Side-chain changes in a minibinder against isopentenyl-diphosphate delta-isomerase

The target was isopentenyl-diphosphate delta-isomerase from Chlamydiota.

Target sequence: MIAANESRFVLRVNQLDQPLGLIEKYEAHRKGLLHRAFSVFLFRHFNSSFQLLLHQRALKKYHSGGLWTNTCCSHAEKTTPLEQTAKNRLKMEMGFSCKLDLIGSFYYKANVGNEMIEHEIDHVFIGLHNPRFIRPNPQEVQNYKWVDVEILQRLPQKSREEFTVWFFQGLELASNFIKIFPIE

Starting binder: MSKYKKKAKMIPQNATFKNEPKSLDEVLNLEIEGLTRKEQIVEKDGETYLVVFFVNSEGFILGTYLFELEEE

All structures and binding effects described here were computed, and none was measured.

The first mutant combined E33→D, in a loop that grazed target L16, with L62→A, on the fourth strand, where leucine lay against target L16 and D17. With these changes, the binder was predicted to hold the target far less firmly. No reliable pose emerged. Alanine probably left a gap beside target L16, although E33→D may have contributed.

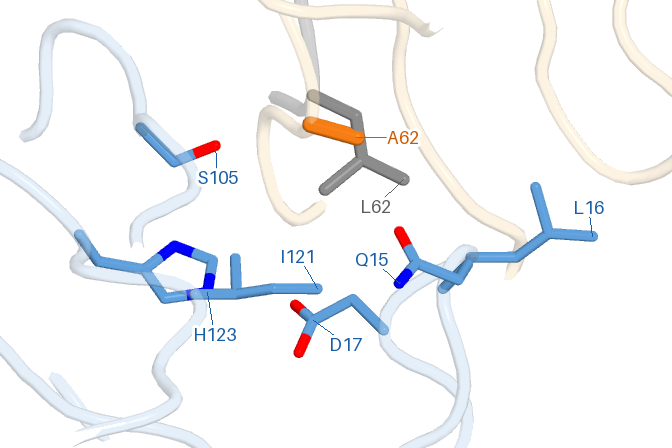
L62→A near target L16 and D17, with the old side chain gray, the new one orange and target residues blue. Here and below, any dashes link polar atoms that lie close in one sampled model; the discussion ignores those that don't recur across predictions.

Next came I11→V and F53→W, both on strands. I11 had rested on target N176, and F53 had skimmed target I103. As a variant of the incumbent (the best design so far), this mutant was an about equally effective predicted binder and was not retained. W53 hydrogen-bonded to the target I103 backbone and met F181, while V11 lacked a steady contact and binder P12 lost its backbone hydrogen bond to target N176. Gains and losses may have cancelled.

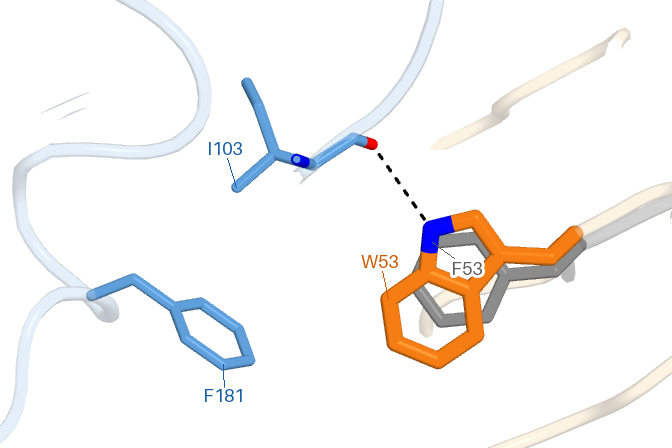
F53→W with target I103 and F181.

F53→W was then paired with T16→V, where the loop threonine lay on target S105, F106 and Y107. The changes helped predicted binding, and both entered the incumbent. V16 kept those contacts, reached target I121 and formed a backbone-to-backbone hydrogen bond with S105, while W53 packed against target F177 and F181. Exchanging a hydroxyl for a methyl plausibly suited this largely nonpolar patch, but neither change was tested alone.

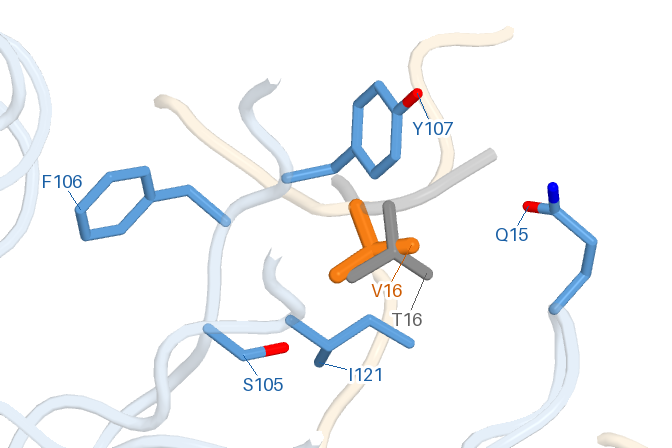
T16→V with target S105, F106, Y107 and I121.

V16→Y and F17→V altered that valine on target S105–Y107 and I121, and the adjacent phenylalanine on target L16. With them, the modelled binder held the target less firmly. Y16 touched only target Q15, and V17 had no lasting partner. Tyrosine was perhaps too large for the valine's site, and V17 too short to reach.

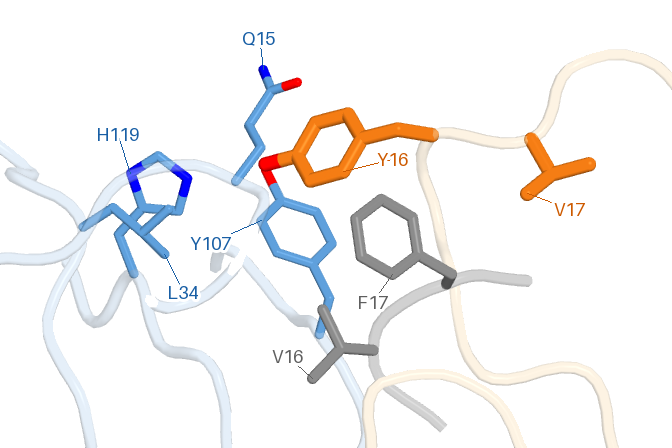
V16→Y and F17→V with target Q15, L34, Y107 and H119, the old binder overlaid on the new pose.

A15→P changed a first-strand residue that brushed target S105–Y107, and L62→T replaced the leucine on target L16 and D17. The mutant was predicted to be a much weaker binder than the incumbent. Its pose was uncertain. Proline may have distorted the strand, or the smaller, polar threonine may have covered target L16 poorly.

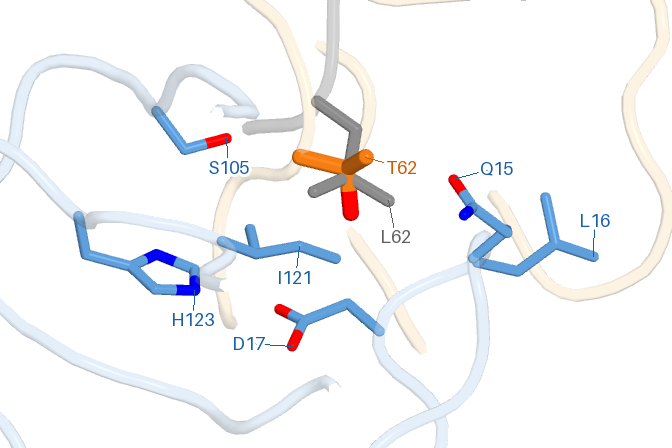
L62→T near target Q15, L16 and D17.

K44→Q and N56→Y followed. K44, on the second strand, lay on target I180 and hydrogen-bonded to the F181 backbone, while loop residue N56 bonded to the target L16 backbone. The changes badly hurt predicted binding. Without a dependable pose, their effects could not be separated, though both disturbed backbone contacts with the target.

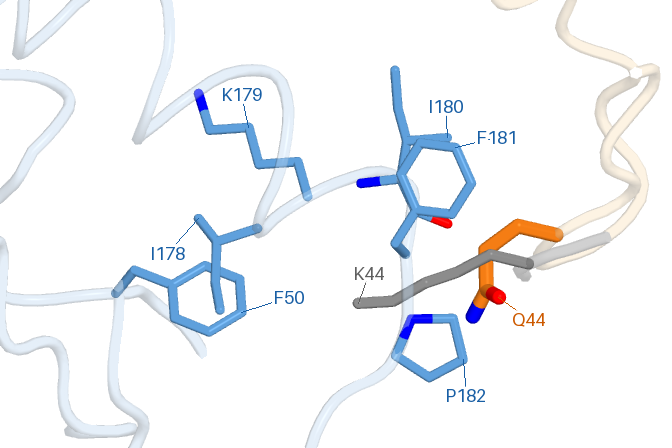
K44→Q near target I180 and F181.

L62→F and L66→I replaced fourth-strand leucines, the first touching target L16 and D17 and the second I180. With both, the binder was expected to hold the target far less firmly. It could not be placed with confidence. Since the new residues were still hydrophobic, shape was the likelier problem.

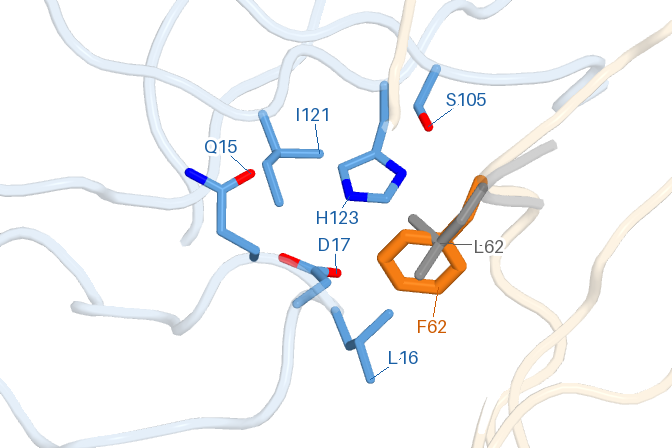
L62→F near target L16, D17 and H123.

K44→Y alone replaced the lysine contacting target I180 and F181. This variant of the incumbent was a far weaker predicted binder. Y44 packed on target K179 and I180 without the F181 hydrogen bond. Binder P12 also lost its bond to target N176, and V16 left target S105 and F106, suggesting that the rigid ring shifted the whole binder.

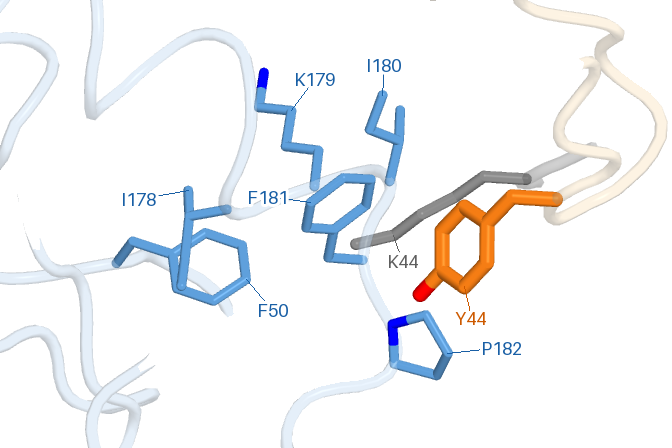
K44→Y with target K179, I180 and F181.

E33→R and N56→S changed the glutamate at the fringe of target L16 and the asparagine bonded to its backbone. The pair hurt computed binding. R33 remained peripheral and S56 made no stable contact, while binder L35 left target L16 and K44 lost its bond to target F181. Serine was probably too short to substitute for asparagine.

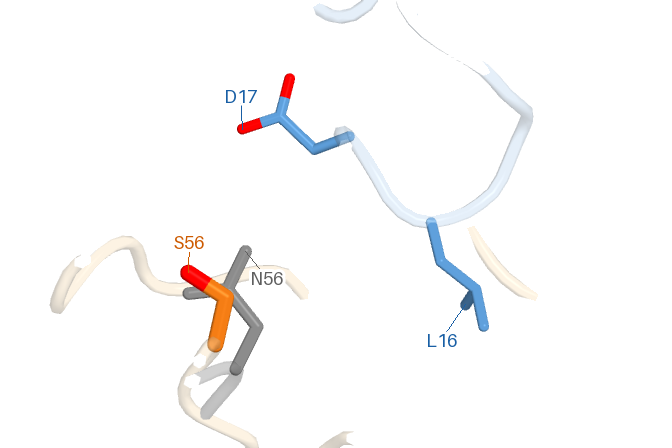
N56→S with target L16 and D17.

K44→R and L62→M revisited the residues on target I180 and F181 and on L16 and D17, respectively. With these, the binder held the target less firmly in the prediction. R44 bonded to the target I180 backbone instead, M62 kept leucine's partners, and binder V16 lost target Y107. These modest rearrangements did not clearly explain the decline.

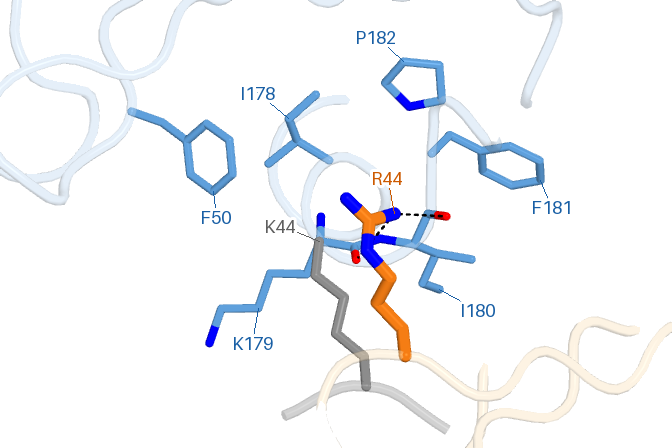
K44→R with target I180 and F181.

E58→R reversed a loop charge that formed a salt bridge with target R36 but also sat near the negative target D17. The mutant was a much weaker predicted binder than the incumbent. No trustworthy pose was found. Losing the bridge and facing R36 with another positive charge presumably outweighed any relief near D17.

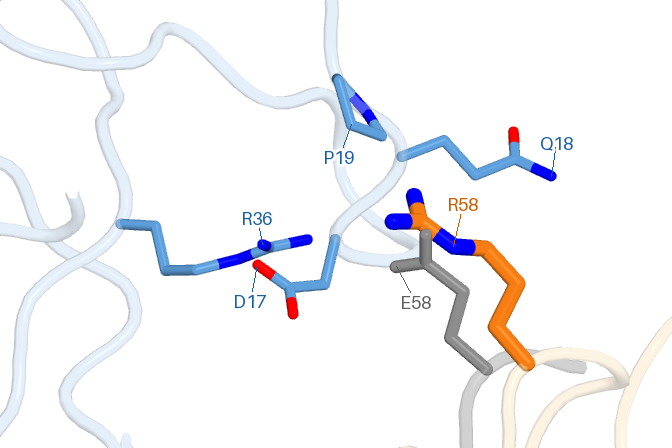
E58→R with target D17 and R36, the mutant overlaid on the earlier design's pose.

N56→E and E58→A replaced the partners of the target L16 backbone and R36. The changes greatly hurt modelled binding. E56 lay close to the like-charged target D17, and A58 held no contact. The loop's negative charge had apparently kept its repulsion while losing its attraction, and new contacts from binder N14 and T64 did not compensate.

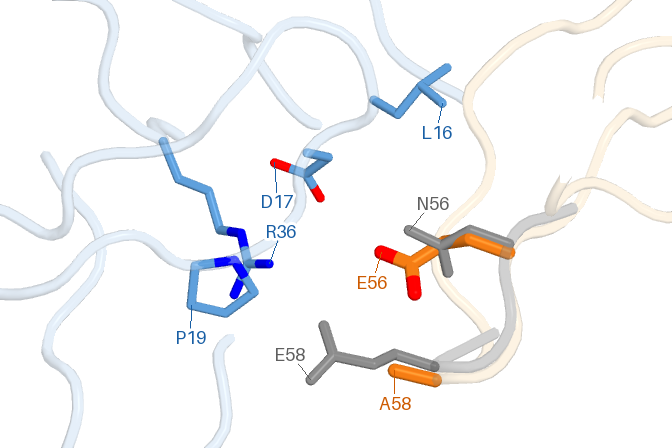
N56→E and E58→A with target L16, D17 and R36.

P12→Y changed the first-strand proline whose backbone bonded to target N176. With Y12, the binder was predicted to hold the target more firmly, and this mutant became the incumbent. The ring lay across target E172, L173 and N176, while binder N14 and W53 gained hydrogen bonds to the target backbone at S105 and I103, respectively. Broader coverage of the helix probably outweighed the lost hydrogen bonds from binder positions 12 and 44.

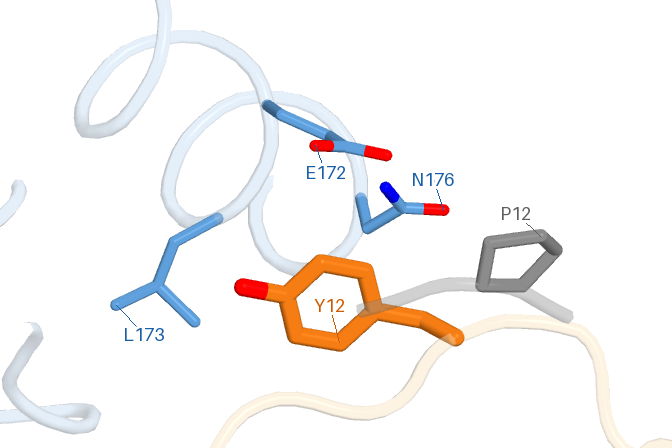
P12→Y with target E172, L173 and N176.

Y49→M and T64→E altered strand residues resting on target I180 and F177, respectively. As a variant of the new incumbent, the mutant was a far weaker computed binder. Its placement was unresolved. Burying a charge beside target F177 would likely be costly, although losing the Y49 ring may also have mattered.

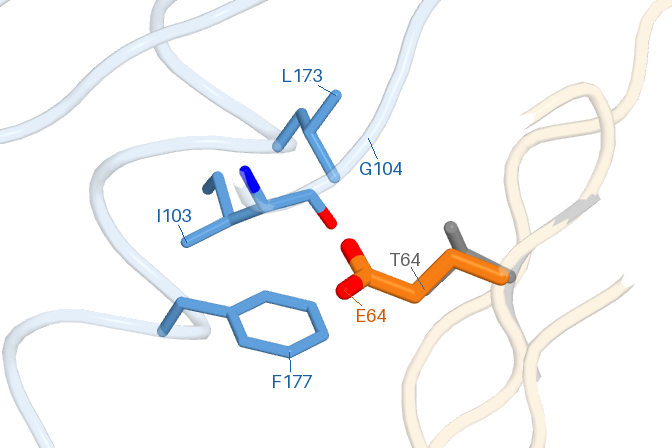
T64→E with target I103, L173 and F177, the mutant overlaid on the earlier design's pose.

Y12→K replaced the ring on target E172, L173 and N176, and L35→A shortened a loop residue barely reaching target L16. The changes severely hurt predicted binding. K12 formed a salt bridge with target E172 and still touched N176 but left L173, while A35 had no steady contact. An exposed ion pair was probably a poor substitute for aromatic packing, though L35→A may have shared the cost.

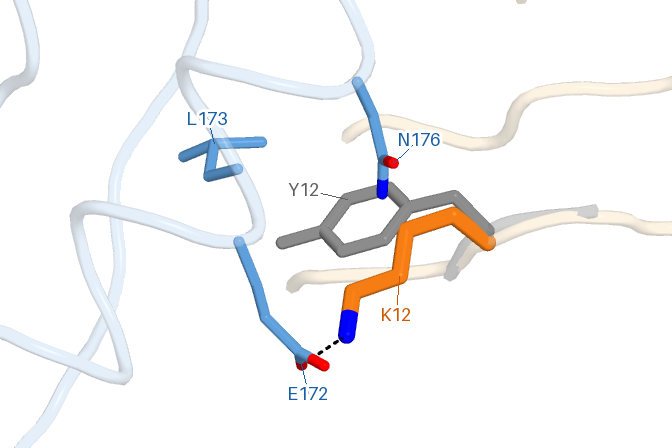
Y12→K with target E172, L173 and N176.

N14→V and F60→N replaced a strand asparagine bonded to the target S105 backbone and a loop phenylalanine against target R36, L82, L102 and H123. With both, the binder was predicted to hold the target more firmly, and they were retained. V14 packed on target F106 and L173, and N60 hydrogen-bonded to target D17 while still touching H123. Binder T64 also gained a bond to the target I103 backbone. Each new residue plausibly suited its surroundings, nonpolar for V14 and charged for N60, but their contributions were not separated.

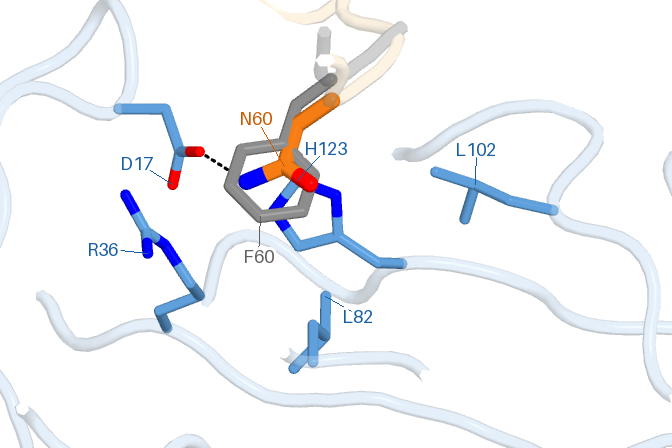
F60→N with target D17, R36, L82, L102 and H123.

This last mutant was the best overall, carrying P12→Y, N14→V, T16→V, F53→W and F60→N. Its interface was confidently modelled, and its predicted binding far exceeded that of the starting design.

Final binder: MSKYKKKAKMIYQVAVFKNEPKSLDEVLNLEIEGLTRKEQIVEKDGETYLVVWFVNSEGNILGTYLFELEEE

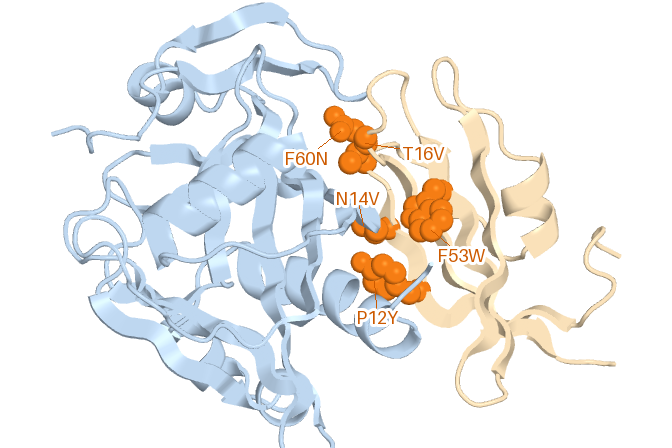
The final complex, with the target pale blue, the binder pale orange and side chains that differ from the start as orange spheres.

Overall, the predictions favored an aromatic residue at binder position 12 against the target's E172–N176 helix, and compact hydrophobic residues at 14 and 16 against target F106 and its neighbors. Binder W53, I61 and T64 hydrogen-bonded to the target's I103–S105 backbone, while Y49 and V51 covered target I180 and F177. Near target L16, D17 and R36, the favored binder residues were F17 and L62 for packing, a neutral polar N60 and an acidic E58. The clearest changes to avoid were tyrosine in place of K44 and arginine in place of E58. Paired changes also argued, less directly, against replacing L62 or N56, adding bulk at 16, or placing a charge at 12 or 64.